# Designing an antibody Fv against a Cro/C1-type helix-turn-helix protein

The site on this target poses a problem of mixed chemistry. Two helical stretches and a short loop put charged side chains, nonpolar patches and exposed backbone carbonyls close together. A binder has to cover the nonpolar parts while offering the polar groups something in return for the water they lose.

The target is a bacterial Cro/C1-type HTH DNA-binding domain-containing protein, or possibly one domain of it.

Target sequence: MMSEKIRLVLAKKDKSKAWLADQLGWSTSNLYNKFKRDNFSEKELVEIAKVLDCKFEANFVLNDSGEKF

Starting Fv: VH: EVQLVESGAEVKKPGASVKVSCKASGYTFTSHKMHWVRQAPGQRLEWMGWIQPLIDVTKYSQKFQDRVTITRDTSASTAYMELSSLRSEDTAIYYCAREGDPVYRPDYGIYYGVMEYWGQGTLVTVSS VL: QSALTQPASVSGSPGQSITISCTGTSSDGGLINFISWFQQHPGKAPKLMLYDISKRPSGVSSRFSGSKSGNTASLTISGLQAEDEADYYCSSHSEDNTYVFGGGTKLTVL

Predicted structure:
Amino acid sequence: MMSEKIRLVLAKKDKSKAWLADQLGWSTSNLYNKFKRDNFSEKELVEIAKVLDCKFEANFVLNDSGEKF
Amino acid sequence: EVQLVESGAEVKKPGASVKVSCKASGYTFTSHKMHWVRQAPGQRLEWMGWIQPLIDVTKYSQKFQDRVTITRDTSASTAYMELSSLRSEDTAIYYCAREGDPVYRPDYGIYYGVMEYWGQGTLVTVSS
Amino acid sequence: QSALTQPASVSGSPGQSITISCTGTSSDGGLINFISWFQQHPGKAPKLMLYDISKRPSGVSSRFSGSKSGNTASLTISGLQAEDEADYYCSSHSEDNTYVFGGGTKLTVL
Repeated sequence: MMSEKIRLVLAKKDKSKAWLADQLGWSTSNLYNKFKRDNFSEKELVEIAKVLDCKFEANFVLNDSGEKF
Repeated sequence: EVQLVESGAEVKKPGASVKVSCKASGYTFTSHKMHWVRQAPGQRLEWMGWIQPLIDVTKYSQKFQDRVTITRDTSASTAYMELSSLRSEDTAIYYCAREGDPVYRPDYGIYYGVMEYWGQGTLVTVSS
Repeated sequence: QSALTQPASVSGSPGQSITISCTGTSSDGGLINFISWFQQHPGKAPKLMLYDISKRPSGVSSRFSGSKSGNTASLTISGLQAEDEADYYCSSHSEDNTYVFGGGTKLTVL
């Protein structure tokens, strides 16, 4: 899920996964494995969003009240 | 033009810490990684680590990782290197160096950085 | 992290060509493939002379050239001049995004 969204933003910005890895300070193979497994942490997604000049948002929304955290 | 201006010389006692600053100008501070490299008198250059200031990510040389901390203040366009538990062999000139634009190697499918712009160096003397 | 090996010193006369070597090892994961070269005059910061083995930054004389053969990278200075007298360091990038410098070579112009 997140891997596909990141690929779409990279395509929109005309940037590669290799470029993203360099910007994050990761090895290219490490980033490739994260894409393959789709196992990005929230901290990693925030960092990726900063590099891509994006806002990353995530919430828990309670089903009984609609309250967001 | 890209400029890196480092803080002034320091004299320290063994066991103390030192924090050297590197003020950047002439570019967007968060756009490029900043390295720290030292050189003891008459000796080789030693890479200490780098920071990606946009996201506050660091990488350290295995030799220094237990004693070095690299930080930044983005509002001041300044990087810092702090070395703790100083010894006499830490007497050296400490350089900051900004990477140039990422170098692409299509044969390896990677980008990497090269230390292109250098500060003037900061002499740190550790003596009893 | 593997060491890059350089000769301690080289010398040449004005107008000659000289070559400074930088040798990796077969076990270092290919450090020789990502060599940069720095010139350092006494009391001065290093200056980037070559990167990506043979590329020159803007403002670096074409007298400075680089090559690689096997596990050895070379910096060649043609038309040697007195101001070329300096220390020269090779450097490389590892896959884990760490960096290493060679031991340095003192070039003397006789």

All structures and binding outcomes here are computed by a model, and none is measured. Numbering runs sequentially along each chain rather than following an antibody scheme. Binder residues are marked heavy or light.

In the starting model, heavy K33 in CDR-H1 forms a salt bridge with target D22 and a hydrogen bond to its backbone. In CDR-H2, heavy W50 rests on target G25, heavy Q52 bonds to the backbone of target Q23, heavy L54 meets target V51, and heavy I55 lies against target L24, E47, K50 and V51. Heavy Y111 in CDR-H3 covers target A18, W19 and D22, while light N97 in CDR-L3 bonds to the backbone of target G25 and W26.

## Design 1: heavy V57T/V103I

Here is the call for heavy V57T/V103I: predicted binding is flat. Heavy 57 in CDR-H2 only grazes target L24 and E47 as either valine or the similarly shaped threonine, and heavy 103 in CDR-H3 makes no consistent contact. Heavy I55 loses its contact with target V51 at no evident cost. These mild changes seem too peripheral to matter, and the starting design stays.

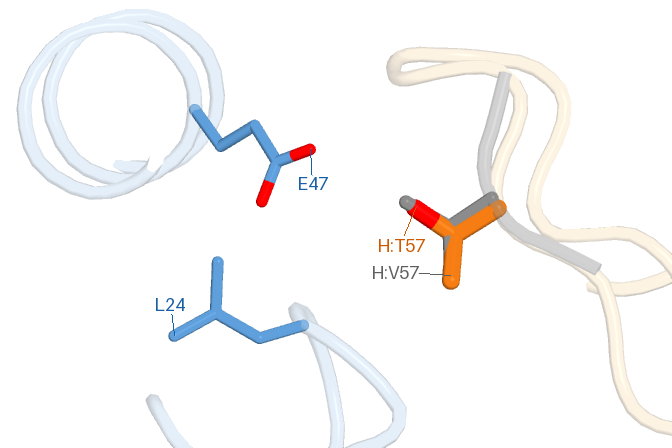
Heavy V57T beside target L24 and E47, with the old side chain in gray, the new one in orange and target residues in blue. Each close-up shows one of several predicted models, with close polar atoms joined by dashes; the description keeps to bonds found in a majority of the models.

## Design 2: heavy L54F/Y112W

Honestly, the heavy L54F/Y112W mutant looks like a large step backward in predicted binding. Heavy L54 normally sits against target V51, and heavy Y112 in CDR-H3 brushes target D22. The model cannot place the variant reliably. Both side chains grow, so crowding is plausible, but there are no trustworthy contacts to confirm it.

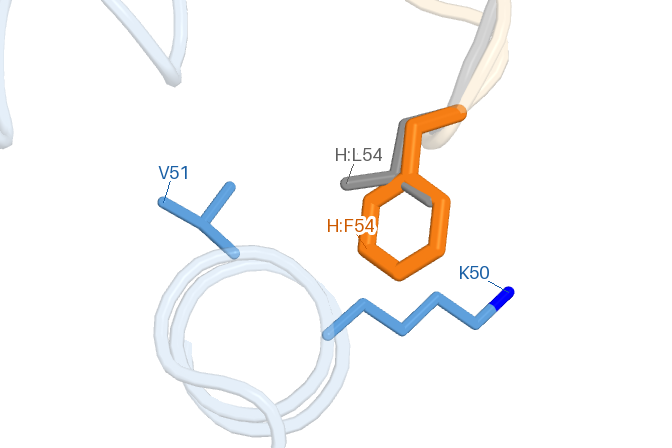
Heavy L54F near target K50 and V51, with the variant laid onto the earlier design's pose.

## Design 3: heavy G109E, light N97H

What heavy G109E/light N97H produces, where the target is concerned, is tighter predicted binding. Light H97 gives up asparagine's backbone bond to target G25, keeps the one to W26, and settles against target D22, G25 and W26. Light E95 also comes to rest on target S27. Heavy E109 in CDR-H3 stays marginal, adding target Y32 to faint contacts with A18 and T28.

An imidazole can both hydrogen-bond and offer a flat face, which may suit this open loop, although the two substitutions are not separated. Both carry forward in the best design so far.

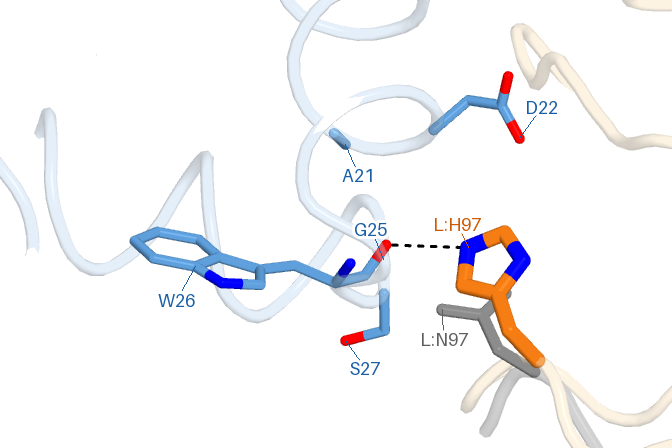
Light N97H among target A21, D22, G25, W26 and S27.

## Design 4: heavy L54D, light H97V

There is reason to expect that heavy L54D/light H97V makes binding much weaker. No dependable complex emerges. Valine cannot supply a side-chain hydrogen bond to target W26 as histidine can, and aspartate puts a charge where leucine lightly meets target K50 and V51. Either could be responsible, and neither is kept.

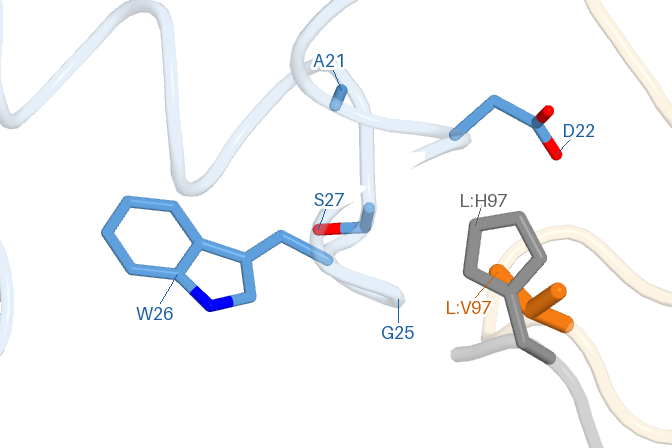
Light H97V with target A21, D22, G25, W26 and S27.

## Design 5: heavy Y111N, light D96N

The thing to know about heavy Y111N/light D96N is that it weakens the modelled interaction. Heavy N111 still meets target A18, W19 and D22, and even adds a backbone bond to W19. Light 96 remains at the fringe near target G25, now also brushing S27.

Elsewhere, heavy Q52 shifts its bond off the backbone of target Q23, heavy K59 bonds to the backbone of target G25, and heavy E99 approaches the like-charged target D22. The new bonds may not repay that repulsion and the loss of a broad aromatic ring. The pair is dropped.

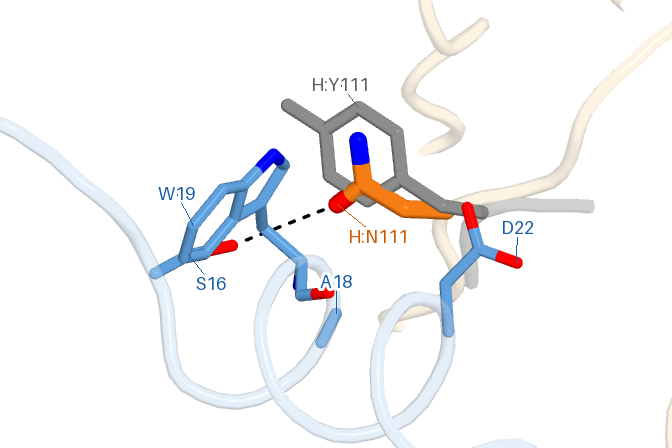
Heavy Y111N beside target S16, A18, W19 and D22.

## Design 6: heavy K33Y/L54I

Relative to the best design so far, heavy K33Y/L54I is predicted to strongly disfavor complex formation. The model finds no convincing placement. Tyrosine cannot replace the salt bridge from heavy K33 to target D22, which seems a larger disturbance than exchanging leucine for its isomer near target K50 and V51. The pair is set aside.

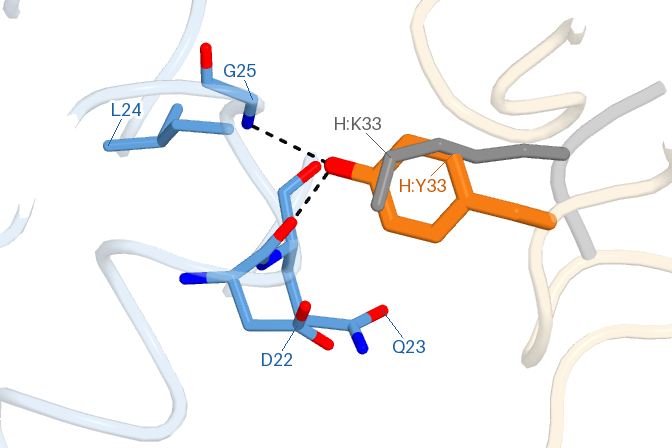
Heavy K33Y with target D22, Q23, L24 and G25.

## Design 7: heavy W50P/Y111R

Here is the call for heavy W50P/Y111R: predicted binding is sharply down. The binding geometry is too uncertain to read. Two aromatic surfaces go at once, heavy W50 over target G25 and heavy Y111 over target A18, W19 and D22. Glycine leaves room for a ring to lie close to the backbone, an arrangement proline is unlikely to reproduce. Both aromatics are retained.

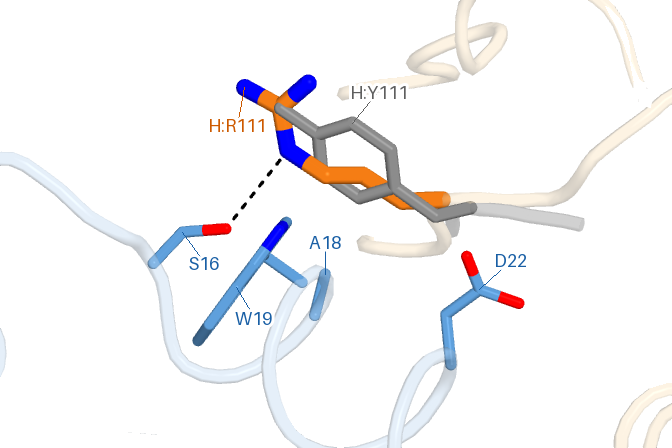
Heavy Y111R near target S16, A18, W19 and D22.

## Design 8: heavy K33R, light D96N

Honestly, the heavy K33R/light D96N mutant looks like a wash in the model. Arginine keeps both the salt bridge and the backbone bond to target D22, suggesting that either cation serves. Light N96 again only skims target G25 and S27. Heavy K59 gains a backbone bond to target G25 as heavy Q52 loses its own to target Q23.

The pair is not adopted. Since light D96N is tolerated here, heavy Y111N becomes the likelier liability in design 5.

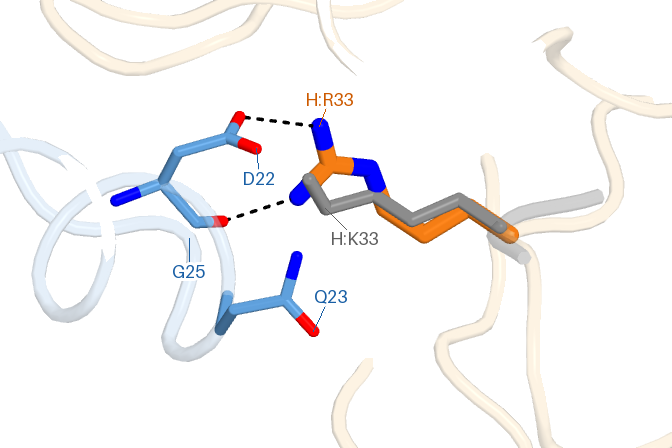
Heavy K33R with target D22, Q23 and G25.

## Design 9: heavy L54I/Y112F

What heavy L54I/Y112F produces is tighter predicted binding. Where leucine only grazes target K50 and V51, heavy I54 sits firmly against K50, plausibly using the hydrocarbon part of that lysine. Heavy F112 sheds a hydroxyl and keeps its faint contact with target D22. Light E95 slips off target S27.

The credit cannot be divided, and both substitutions join the best design so far. The result also points to heavy K33Y as the main trouble in design 6.

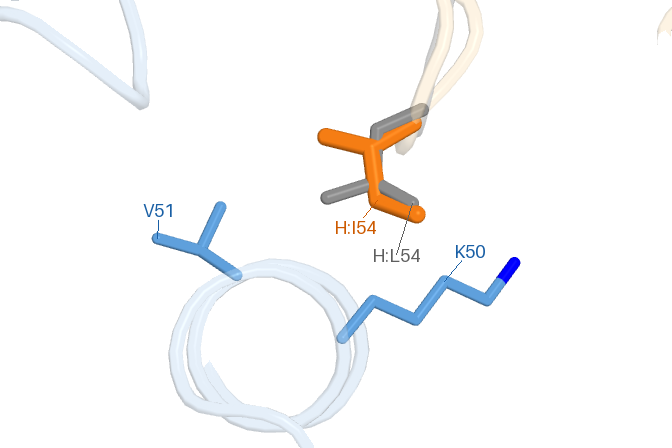
Heavy L54I beside target K50 and V51.

## Design 10: heavy E109W, light H97I

There is reason to expect that heavy E109W/light H97I makes binding weaker. Despite its size, heavy W109 remains as loosely associated with target A18, T28 and Y32 as glutamate is. Light I97 loses histidine's close fit and its backbone bond to target W26, merely skirting target G25, W26 and S27. A purely aliphatic group seems poorly matched to this polar backbone. Neither substitution is kept.

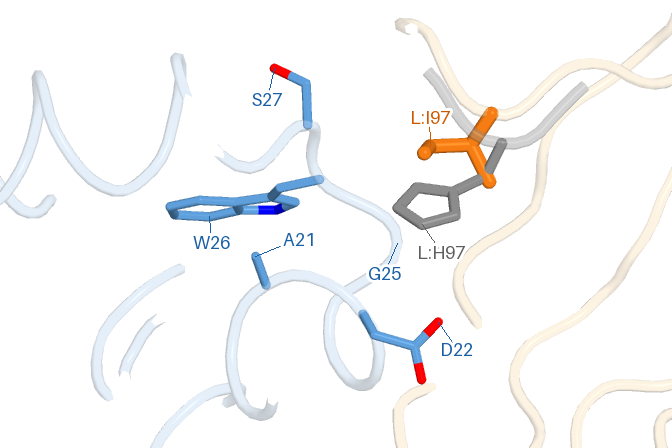
Light H97I among target A21, D22, G25, W26 and S27.

## Design 11: heavy W50L/I54E

The thing to know about heavy W50L/I54E is that it greatly weakens the predicted interaction. The model settles on no credible arrangement. Leucine removes the flat ring over target G25, while glutamate replaces the nonpolar contact with target K50. A salt bridge to that lysine looks possible on paper, but neither this pair nor design 4 supports an acid at heavy 54. The pair is discarded.

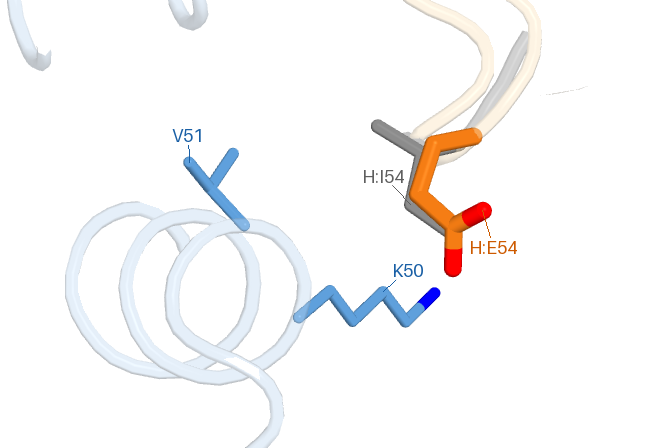
Heavy I54E near target K50 and V51.

## Design 12: heavy F112M/G113R

Relative to the best design so far, heavy F112M/G113R strongly disfavors complex formation in the model. Both CDR-H3 residues start in slight contact with target D22. Heavy R113 gains a salt bridge to it, but heavy M112 drifts away and heavy I54 loses its hold on target K50. The ring or the glycine may help shape the loop, though the contacts do not explain so large a loss. The original residues stay.

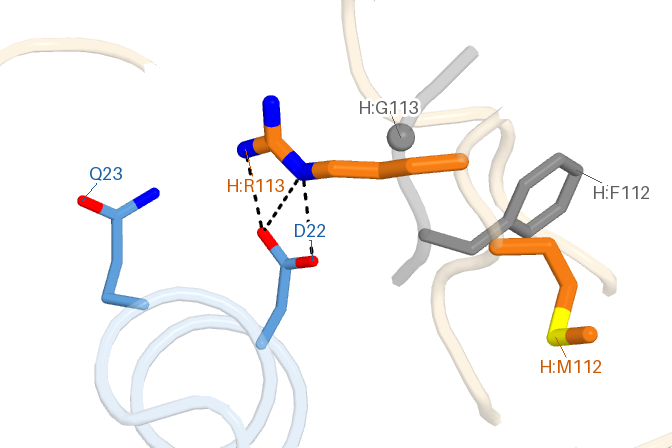
Heavy G113R and F112M with target D22 and Q23.

## Design 13: heavy Q52Y, light H97K

Here is the call for heavy Q52Y/light H97K: predicted binding is down. Heavy Y52 leans on and bonds to target Q23, but loses the bond to its backbone. Light K97 keeps contact with target G25, gives up W26, and forms a salt bridge with target D22 while heavy K33 loses its own. Heavy K59 adds a backbone bond to target G25.

The new lysine appears to compete for the same carboxylate, so one ion pair simply replaces another. The variant is not carried forward.

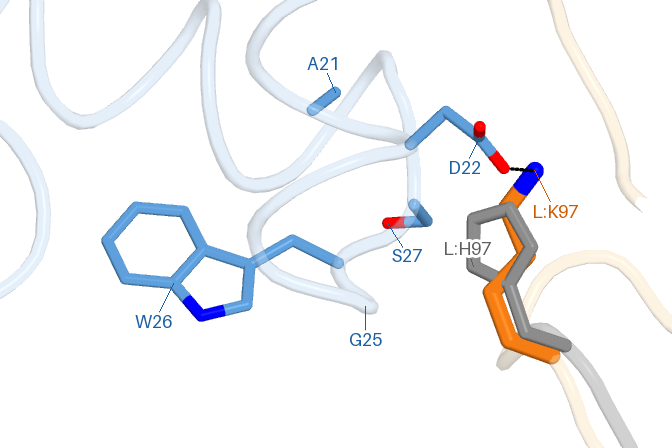
Light H97K with target A21, D22, G25, W26 and S27.

## Design 14: heavy F112S, light E95V

Honestly, the heavy F112S/light E95V mutant looks like a large step backward in predicted binding. The contacts hardly explain it. Heavy 112 still grazes target D22, light 95 still grazes target W26 and S27, and the backbone of heavy E109 gains a bond to target T28. As in design 12, the ring at heavy 112 is gone, hinting at a structural role that neither pair isolates. The variant is dropped.

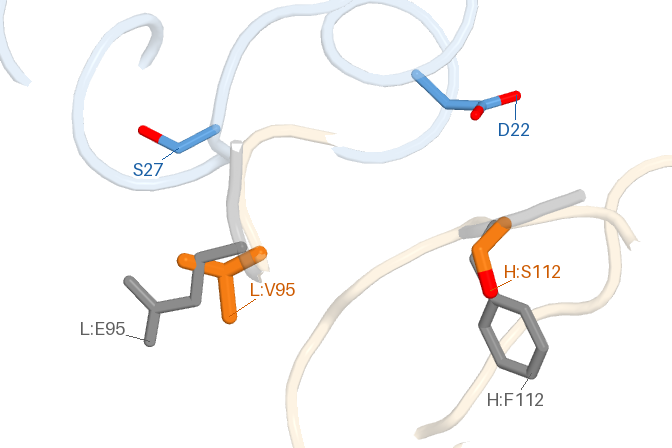
Light E95V and heavy F112S near target D22 and S27.

## Design 15: heavy I55S/Y111D

What heavy I55S/Y111D produces is much weaker predicted binding. Heavy S55 keeps target K50 and V51 but loses L24 and E47, which heavy V57 picks up. Heavy D111 keeps target A18 and W19 but loses D22, perhaps through charge repulsion. Heavy I54 also leaves target K50, and heavy Q52 moves its bond off the backbone of target Q23. Small polar groups probably cover these two patches poorly, and neither is kept.

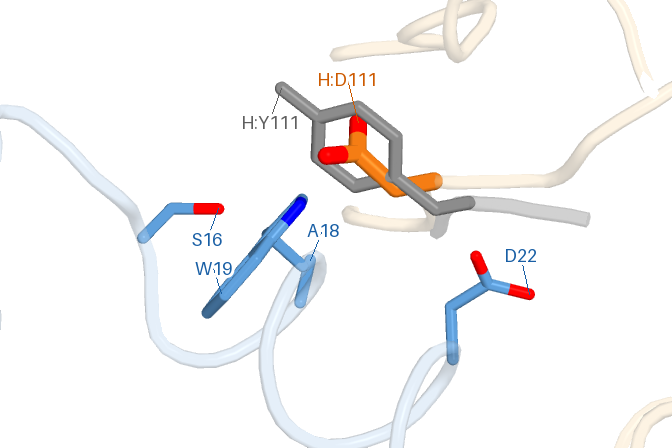
Heavy Y111D beside target S16, A18, W19 and D22.

## Design 16: heavy Q52N/D101A

There is reason to expect that heavy Q52N/D101A makes binding weaker. The shorter heavy N52 keeps the backbone bond to target Q23 and adds another to the same residue. Heavy K59 engages target G25, and the backbone of heavy E109 bonds to target T28. Heavy 101 in CDR-H3 has no lasting contact in either form. These gains leave the loss unexplained, though heavy D101 may support its loop. The pair is not adopted.

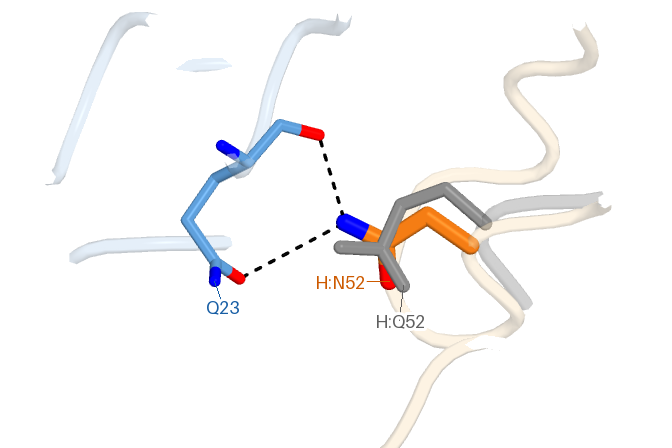
Heavy Q52N beside target Q23.

## Design 17: heavy I55G/I110L

The thing to know about heavy I55G/I110L is that it weakens the modelled interaction. Glycine gives up isoleucine's fit against target L24, E47, K50 and V51, leaving only glancing contact with the last two. Heavy 110 in CDR-H3 stays marginal near target A18 and T28.

Heavy I54 slides from target K50 to D53, heavy Q52 shifts off the backbone of target Q23, and heavy K33 presses closer to target D22. The vacated nonpolar patch is the likeliest cause, and both isoleucines stay.

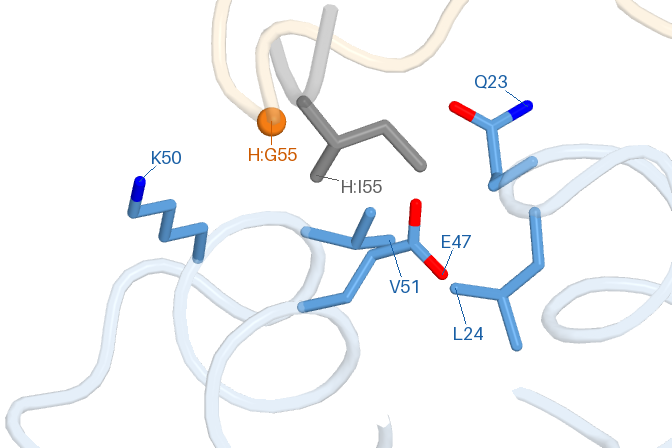
Heavy I55G with target Q23, L24, E47, K50 and V51.

## The final design

The overall best is design 9, carrying heavy L54I/G109E/Y112F and light N97H. It is predicted to bind far better than the starting Fv, with moderate confidence in the modelled interface.

Final Fv: VH: EVQLVESGAEVKKPGASVKVSCKASGYTFTSHKMHWVRQAPGQRLEWMGWIQPIIDVTKYSQKFQDRVTITRDTSASTAYMELSSLRSEDTAIYYCAREGDPVYRPDYEIYFGVMEYWGQGTLVTVSS VL: QSALTQPASVSGSPGQSITISCTGTSSDGGLINFISWFQQHPGKAPKLMLYDISKRPSGVSSRFSGSKSGNTASLTISGLQAEDEADYYCSSHSEDHTYVFGGGTKLTVL

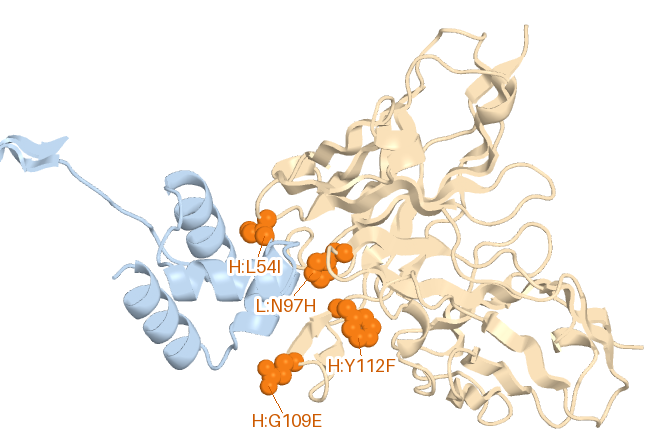
The whole final complex, with the target in pale blue, the binder in pale orange and side chains that differ from the start as orange spheres.

## What this target wants

Every substitution is tested in a pair, so preferences at single positions are inferences. The predictions favor a cation at heavy 33, lysine or arginine, for target D22. They favor aromatic rings at heavy 50 over target G25 and at heavy 111 over target A18, W19 and D22. Isoleucines at heavy 54 and 55 suit the patch formed by target L24, E47, K50 and V51.

Where the target exposes backbone, the favored partners are glutamine at heavy 52 for target Q23 and histidine at light 97 for target W26. The best design also has glutamate at heavy 109 and phenylalanine at heavy 112, though both make little direct contact. Heavy E99 remains close to the like-charged target D22, and its replacement is untested.

The predictions argue against acids at heavy 54 or 111, shrinking heavy 55, aliphatic residues at light 97, and nonaromatic residues or tryptophan at heavy 112. They also discourage crowding further cations around target D22. Overall, they favor preserving the close fit of rings and branched side chains over adding hydrogen bonds or salt bridges at its expense.